Designing an antibody Fv against a DUF1330 protein

A loop histidine, touched by both antibody chains in the starting model, was the most distinctive residue of this site on the DUF1330 domain-containing protein from Ignavibacteria.

Target sequence: MYKALFFLHKTNEENFEEHFKQFTLKYIGEVIGEKIIAGKVESNLLLEQKYNLFCEVSVENKDEWDKLMNSPAGKKLNEDLSDFHQFITVIFINYDEKL

Starting Fv: VH: EVQLVESGGGLVQPGGSLRLSCAASGFNVDDYPIHWVRQAPGKGLEWVASILRRMVMIYYADSVKGRFTISADTSKNTAYLQMNSLRAEDTAVYYCARQNVFTEDLRTYWGQGTLVTVSS VL: DIQMTQSPSSLSASVGDRVTITCRASQSIGNLVAWYQQKPGKAPKLLIYSASTLDSGVPSRFSGSRSGTDFTLTISSLQPEDFATYYCQQAGIKQWTFGQGTKVEIK

The predicted pose of the binder on its target:
């Protein structure tokens, strides 16, 4: 199992949250073939919370993720993300590696 | 510790070819944008090309499009700049740099540079 | 394409002076600005990223600020080792754009 975690930053840029909800989530969903639901980040234990919204996607493995990102939907998502990379944190988790 | 080491610079004739290497350590070259930046003698910094292999993102400056190709080899943890049809104006010190993206820590890391001289 | 207009192109100042270098982006780029110091024969050294965040090990006399598309690097009290050329940079994924540079000379 391979996961991509998307964290939208808190920001004073007034139009970015609306863009994420309206366009970025849609593009993520098109890559996976599923409707994506974002959650509001509630708190960070003992620290000031820097994130506003969160969503995650899961795929079978890293090779499947790479294949999907090479699709037309993946290229559209990459184009969208490239203009806003300062406002989004993306973390990849590979559950196929032994601990 | 994050390190980048450029190599492959040298003297080449106009119209010739040269391949630069950017050997990375302390991180996986696929997971970060790798940029090539050049500086002609006595001039400012000029961005040349970038690759973020994990997201299939490859870009070139207009001045090098069609002549230069950026790539990465995961097994060697190394990025490359293949330079073809070289011109005198390509003479510069070439730096590779790692860009942090999709994170709060947006710092950059630079190599020491490699000199390319294009002269008859 | 995003343009970064840096000024001045050069300046002379005395040790202890407050030095201000400015950069204007041709369009909105958020906080995606870095500042570099470069000494002759050396690679650029990162001073500031995200417009105002000081890189580790950089002296606190350096600071960065943003107002809209205008970005400022300030050296609060110039030291002899601060003689260098300074560059601003827009740090997009698709491309990087550098200002023309500011040569700071110590009187």
């Amino acid at each position: 199992m391979y996961k991509a975690l998307f964290f939208l930053h808190k920001t004073n840029e007034e139009n970015f949250e609306e863009h994420f909800k309206q366009f970025t989530l849609k593009y993520i969903g098109e890559v996976i073939g599923e409707k994506i639901i974002a959650g509001k980040v509630e708190s960070n234990l003992l620290l000031e919370q820097k994130y506003n919204l969160f969503c995650e996607v899961s795929v079978e493995n890293k090779d499947e993720w790479d294949k999907l990102m090479n699709s037309p939907a993946g290229k559209k998502l990459n184009e969208d993300l490239s203009d806003f990379h300062q406002f989004i944190t993306v973390i990849f988790i590979n559950y196929d590696e032994k601990l | 510790e994050v390190q980048l080491v450029e190599s492959g610079g040298g003297l080449v004739q106009p119209g010739g070819s040269l391949r630069l290497s950017c050997a990375a350590s302390g991180f996986n070259v696929d997971d970060y944008p790798i940029h090539w930046v050049r500086q002609a003698p006595g001039k400012g910094l000029e961005w040349v090309a970038s690759i973020l292999r994990r997201m299939v993102m490859i870009y070139y400056a207009d001045s090098v499009k069609g002549r230069f190709t950026i790539s990465a080899d995961t097994s060697k943890n190394t990025a490359y700049l293949q330079m073809n049809s070289l011109r005198a104006e390509d003479t510069a010190v070439y730096y590779c740099a790692r860009q942090n993206v999709f994170t709060e820590d947006l710092r950059t890391y630079w190599g020491q540079g490699t000199l390319v001289t294009v002269s008859s | 394409d995003i343009q970064m207009t840096q000024s001045p192109s050069s300046l002379s100042a005395s040790v202890g002076d407050r030095v201000t270098i400015t950069c204007r982006a041709s369009q909105s780029i958020g906080n995606l600005v870095a500042w570099y110091q470069q000494k002759p024969g050396k690679a650029p050294k990162l001073l500031i990223y995200s417009a105002s965040t000081l890189d580790s090990g950089v002296p606190s006399r350096f600071s960065g600020s943003r107002s809209g598309t205008d970005f400022t690097l300030t050296i609060s009290s110039l030291q002899p080792e601060d003689f260098a050329t300074y560059y601003c940079q827009q740090a997009g994924i698709k491309q990087w754009t550098f200002g023309q540079g500011t040569k700071v000379e110590i009187k």

All structures and binding outcomes here were computed, and none was measured. H: and L: mark the antibody's heavy and light chains, each numbered sequentially; unprefixed residues, including that histidine, H85, belong to the target.

Initially, CDR-H3 and the light chain surrounded H85 and Q86, while CDR-H2 reached Y2, N78 and F92. Each mutant was built on the running best and compared with it, and its swaps were carried forward only after a predicted gain.

Mutant 1. H:F102I with L:G30D lowered predicted affinity. The phenylalanine had rested against L81, H85, T89 and V90, whereas the glycine only grazed E13 and Q86. No reliable complex emerged, so lost aromatic packing and repulsion from E13 remained conjectures.

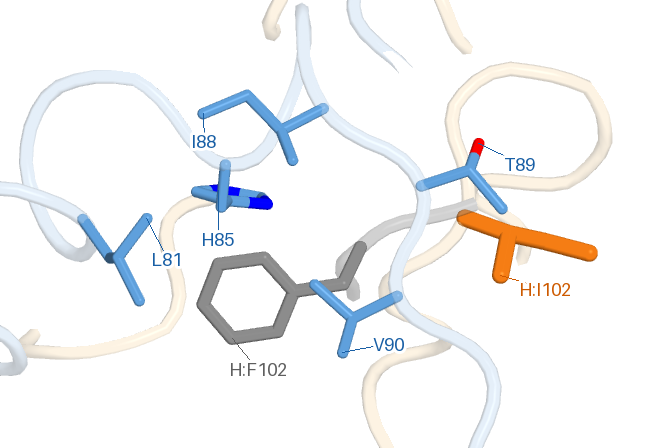
H:F102I overlaid on the earlier pose near L81, H85 and V90, with the old side chain gray, the new one orange and target residues blue. These views use one predicted model apiece and draw its polar contacts as dashes; the discussion ignores those that don't recur across predictions.

Mutant 2. H:Y59S and H:V101I gave a predicted loss. The tyrosine had brushed E79 and the valine had leaned on H85. The mutant could not be placed with confidence, leaving the cause unclear.

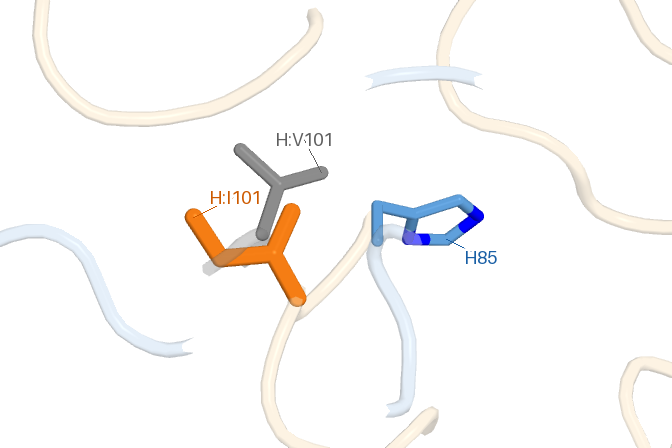
H:V101I beside target H85.

Mutant 3. H:T103G with L:K94R produced a large predicted gain and became the running best. Arginine kept the lysine's S82 packing and D83 salt bridge but dropped its bridge to E79. Glycine, like threonine, only skimmed the H85 loop. Elsewhere some packing was lost, but H:R53 paired with D66, H:R54 gained a backbone hydrogen bond to W65, and H:M55 met F92. Glycine's flexibility may have let the Fv settle differently, though neither swap was tested alone.

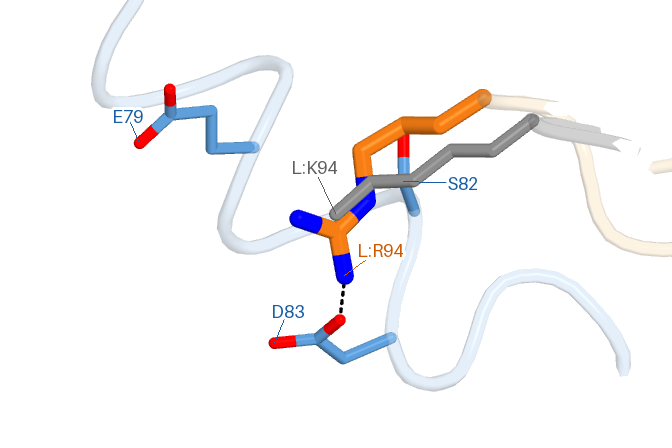
L:K94R with target E79, S82 and D83.

Mutant 4. For H:P33L with H:E104I, the predicted effect was negative. Neither original residue held a steady contact, and of the replacements only isoleucine grazed the target, at Q86. H:V101 lost its H85 packing, but other contacts appeared, so no clear explanation emerged.

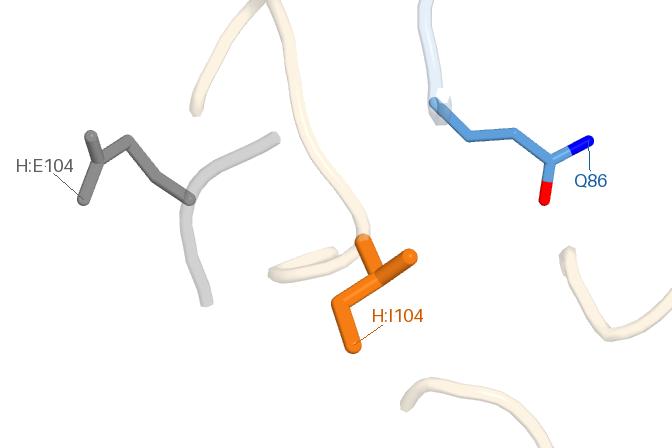
H:E104I near target Q86, with the old binder overlaid on the new pose.

Mutant 5. Combining H:R54K, H:Y59V and L:L32A was expected to give a far weaker binder. The arginine had hydrogen-bonded to Y2 and W65 and lain against F92; the other positions made only glancing contacts. Lysine may have been a poor substitute for the flat guanidinium group, but there was no trustworthy pose to check.

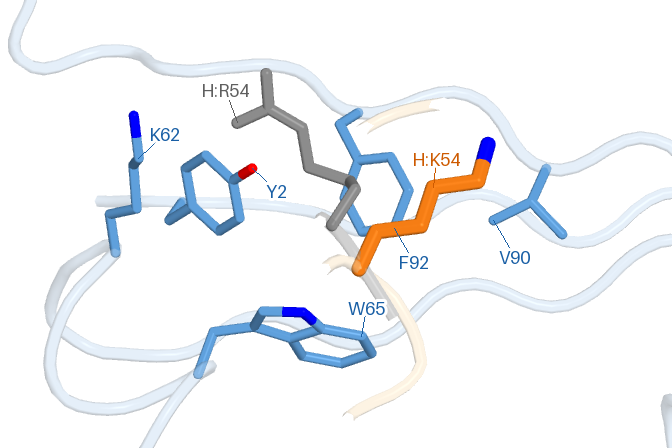
H:R54K overlaid on the earlier pose among target Y2, K62, W65 and F92.

Mutant 6. With H:V56Y and H:V101T, predicted affinity was much lower. The valines had sat against M69 and N70, and against H85, respectively. The new pose was uncertain; tyrosine may have crowded the target, or polar threonine may have weakened the packing.

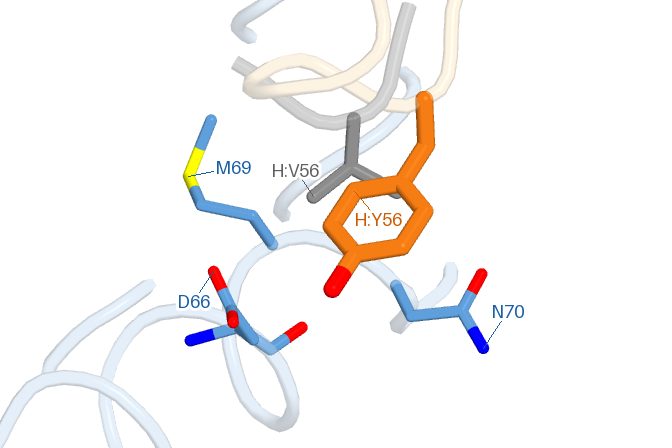
H:V56Y facing target D66, M69 and N70.

Mutant 7. H:Y59G plus H:F102V had a negative predicted effect. Valine lost the ring's packing against H85, I88 and V90, presumably for lack of reach, and glycine lost the tyrosine's light touch on N78 and S82. H:D30 found K62, but the L:R94 salt bridge to D83 disappeared.

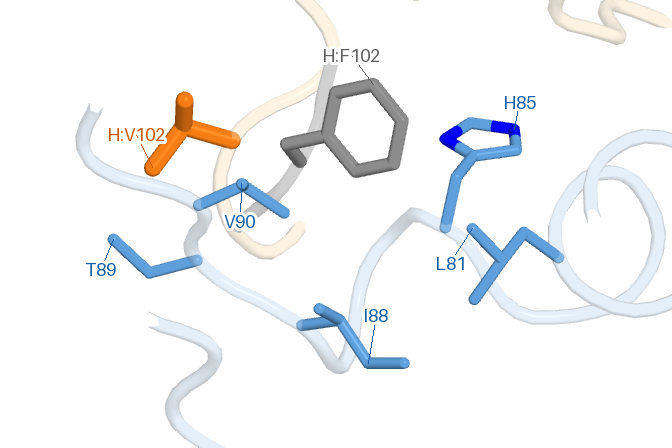
H:F102V with target L81, H85, I88 and V90.

Mutant 8. L:I93F and L:R94F brought a large predicted loss. Isoleucine had contacted S82 and H85, and arginine had paired with D83. No dependable pose was obtained, but phenylalanine cannot form that salt bridge, and bulky rings plausibly suited this polar patch poorly.

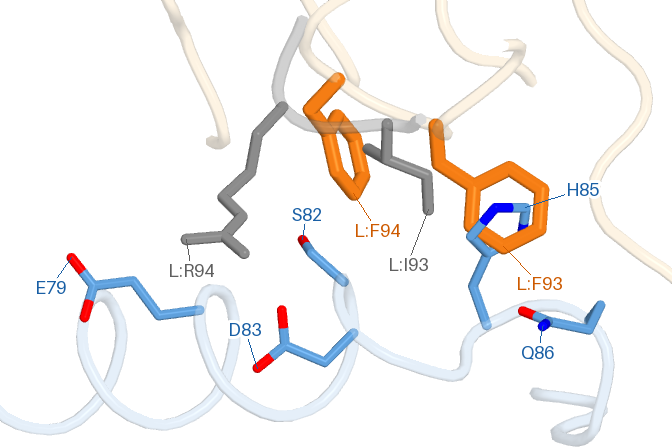
L:R94F and L:I93F overlaid on the earlier pose near target S82, D83 and H85.

Mutant 9. With H:V101Y, H:E104P and L:G30Y, predicted affinity was much higher, and all were carried forward. H:Y101 kept the H85 packing and added a backbone hydrogen bond to it. Where there had been no steady contact, H:P104 now brushed H9 and Q86, and L:Y30 brushed E13 and Q86. H:L106 settled against Q86, while CDR-L3 lost some packing. Proline may have stiffened CDR-H3 usefully, but the credit could not be divided.

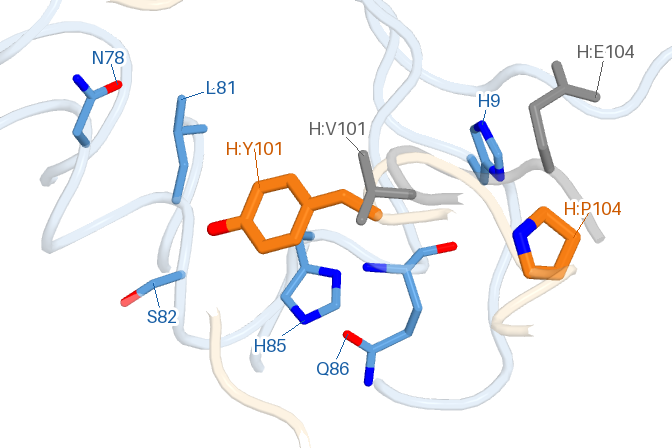
H:V101Y and H:E104P around target H9, H85 and Q86.

Mutant 10. The predicted effect of H:P33L with L:L32G was positive, making this the running best. H:L33, like the proline, made no lasting contact, and glycine gave up a faint touch on H85 and Q86. Yet L:Y30 gained packing against E13 and a hydrogen bond to E14, and H:F102 reached L81. Trimming L:L32 perhaps made room for the tyrosine. H:P33L had also appeared in mutant 4, so its contribution stayed uncertain.

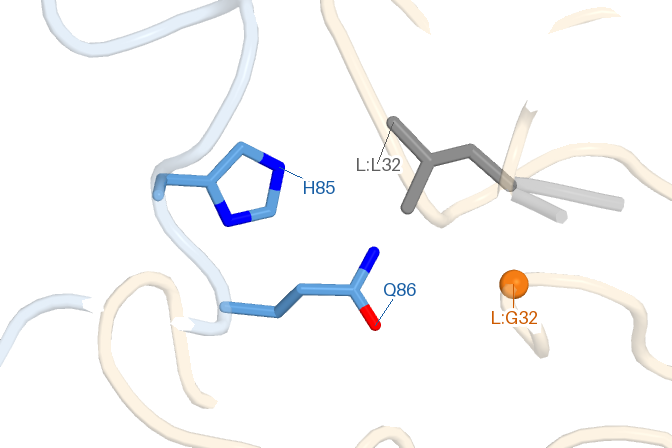
L:L32G beside target H85 and Q86.

Mutant 11. H:G103A with L:R94N was expected to be a weaker binder. Alanine preserved the main-chain hydrogen bonds that glycine by now made with H85 and I88. Asparagine bonded to S82 but lost the D83 salt bridge, the likelier cost, although packing against D66 and Q86 also slipped elsewhere.

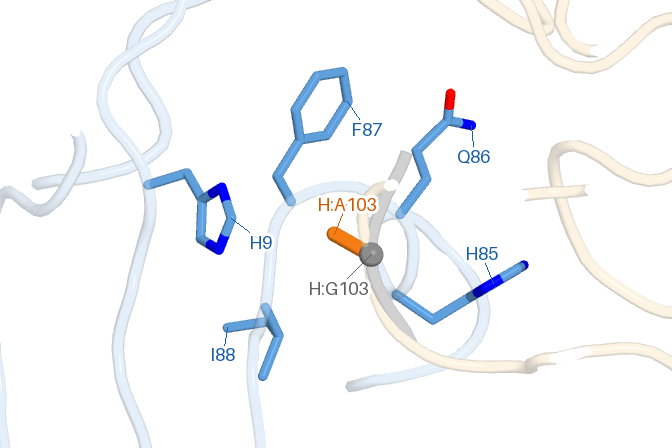
H:G103A alongside target H85, Q86 and I88.

Mutant 12. H:R53N, H:V56I and H:Y101L sharply lowered predicted affinity. Asparagine lost the D66 salt bridge, isoleucine kept N70 but left D66 and M69, and leucine retained the backbone bond to H85 without the packing. H:R54 also lost its bonds to Y2 and W65, suggesting that CDR-H2 had loosened broadly.

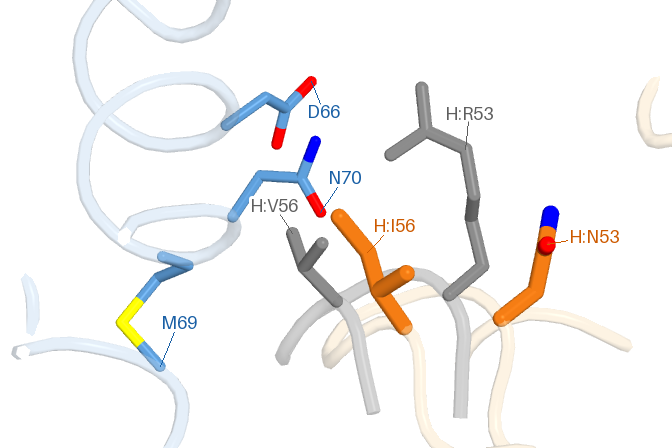
H:V56I and H:R53N opposite target D66, M69 and N70.

Mutant 13. H:R54Y and L:G92N led to a predicted loss. Tyrosine replaced the like-charge encounter with K62 by packing and kept the W65 and F92 contacts, but forfeited the Y2 hydrogen bond. Asparagine kept the backbone bond to H85 but not to Q86, which also lost its packing with H:L106 and L:Y30. Either swap could have been responsible.

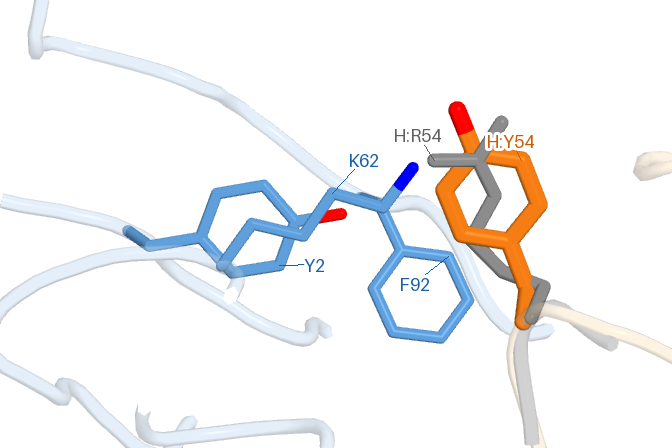
H:R54Y among target Y2, K62 and F92.

Mutant 14. For H:G103T, H:P104L and L:R94K, the predicted effect was strongly negative. Threonine lost the main-chain bond to H85, and lysine the one to S82 despite bridging E79 and D83. Leucine lodged against H9, K50 and Y51, while CDR-H2 lost its bonds to D66 and W65. Reversing mutant 3's swaps may have drawn the Fv back toward its starting arrangement.

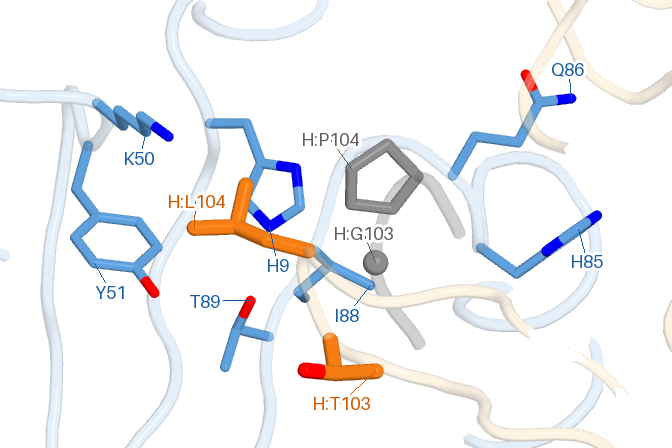
H:G103T and H:P104L with target H9, K50, Y51, H85 and I88.

Mutant 15. After H:R53S, H:Y101V and H:G103T, predicted affinity was lower. The swapped positions lost, respectively, the D66 salt bridge, a backbone bond to H85 and the main-chain bond to I88. L:G92 also released H85 and Q86, and new contacts elsewhere apparently did not compensate.

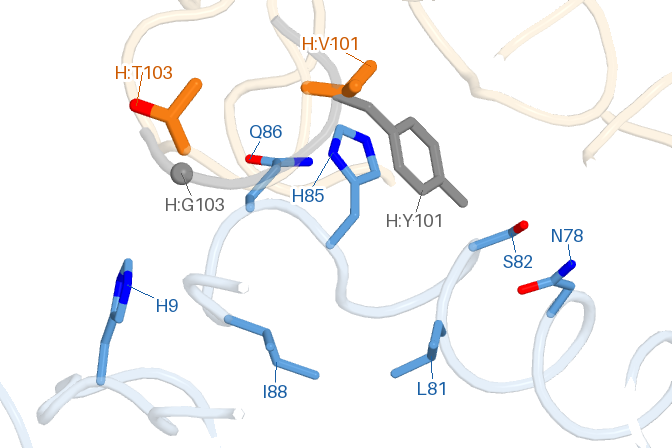
H:G103T and H:Y101V near target H85, Q86 and I88.

Mutant 16. H:R54S, H:F102I and L:I93V were expected to make a much weaker binder. Serine lost the Y2 bond, and isoleucine touched I88 and T89 but left L81, H85 and V90. H:G103 lost its H85 bond too. Valine still lay against D83, so the heavy-chain swaps seemed the likelier cause.

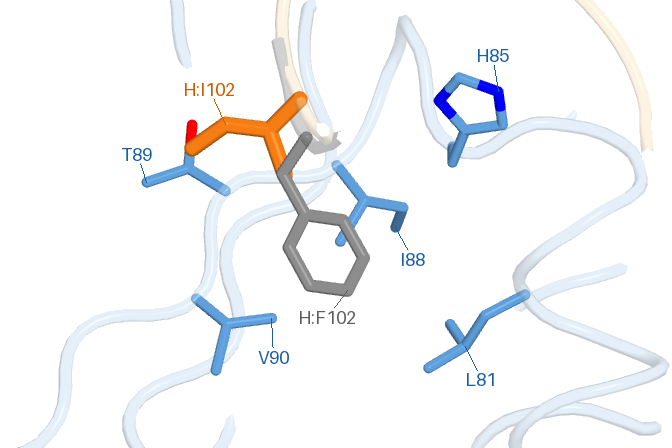
H:F102I with target L81, H85, I88, T89 and V90.

Mutant 17. H:R53Y, L:Y30I and L:A91T resulted in a predicted loss. Tyrosine merely grazed D66 where arginine had formed a salt bridge. Isoleucine preserved packing against E13, F16, Q86 and F87 but lacked the E14 hydrogen bond, and threonine, like alanine, hardly met H85. The missing polar contacts probably mattered most.

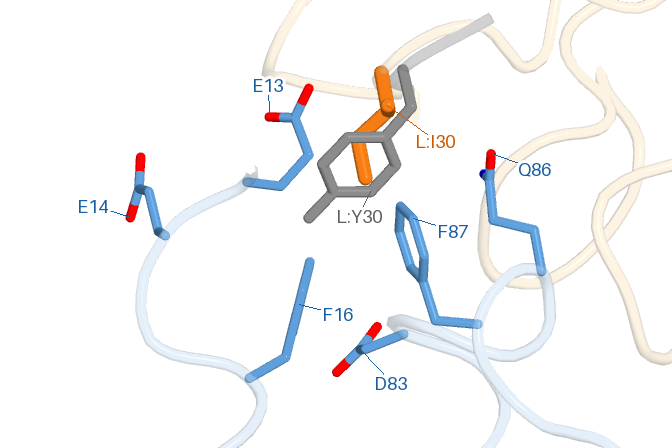
L:Y30I among target E13, E14, F16, Q86 and F87.

The best design overall was mutant 10, with a confidently modelled interface and much higher predicted affinity than the start. It carried H:P33L, H:V101Y, H:T103G, H:E104P, L:G30Y, L:L32G and L:K94R.

Final Fv: VH: EVQLVESGGGLVQPGGSLRLSCAASGFNVDDYLIHWVRQAPGKGLEWVASILRRMVMIYYADSVKGRFTISADTSKNTAYLQMNSLRAEDTAVYYCARQNYFGPDLRTYWGQGTLVTVSS VL: DIQMTQSPSSLSASVGDRVTITCRASQSIYNGVAWYQQKPGKAPKLLIYSASTLDSGVPSRFSGSRSGTDFTLTISSLQPEDFATYYCQQAGIRQWTFGQGTKVEIK

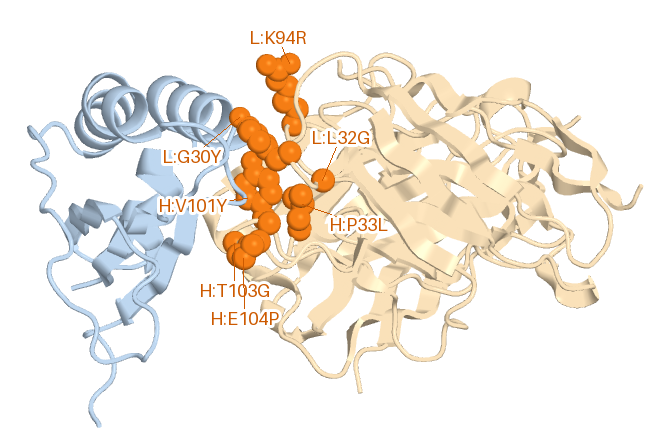
The final complex, with the target pale blue, the binder pale orange and side chains changed from the start as orange spheres.

Because swaps always came in groups, the preferences of individual positions are inferences. At the centre, the predictions favored aromatic packing and close backbone contact with the H85 loop: H:Y101 against H85, H:F102 among L81, H85, I88 and V90, and glycines at H:103 and L:92 hydrogen-bonding to the loop. Around this, they favored arginines at H:53 for D66, H:54 for Y2 and F92, and L:94 for D83, together with a compact H:V56 against M69 and N70, and L:Y30 to cover F16 and F87 while bonding to E14. They disfavored designs that shrank H:F102, enlarged H:V56, restored threonine at H:103 or traded those arginines for neutral side chains.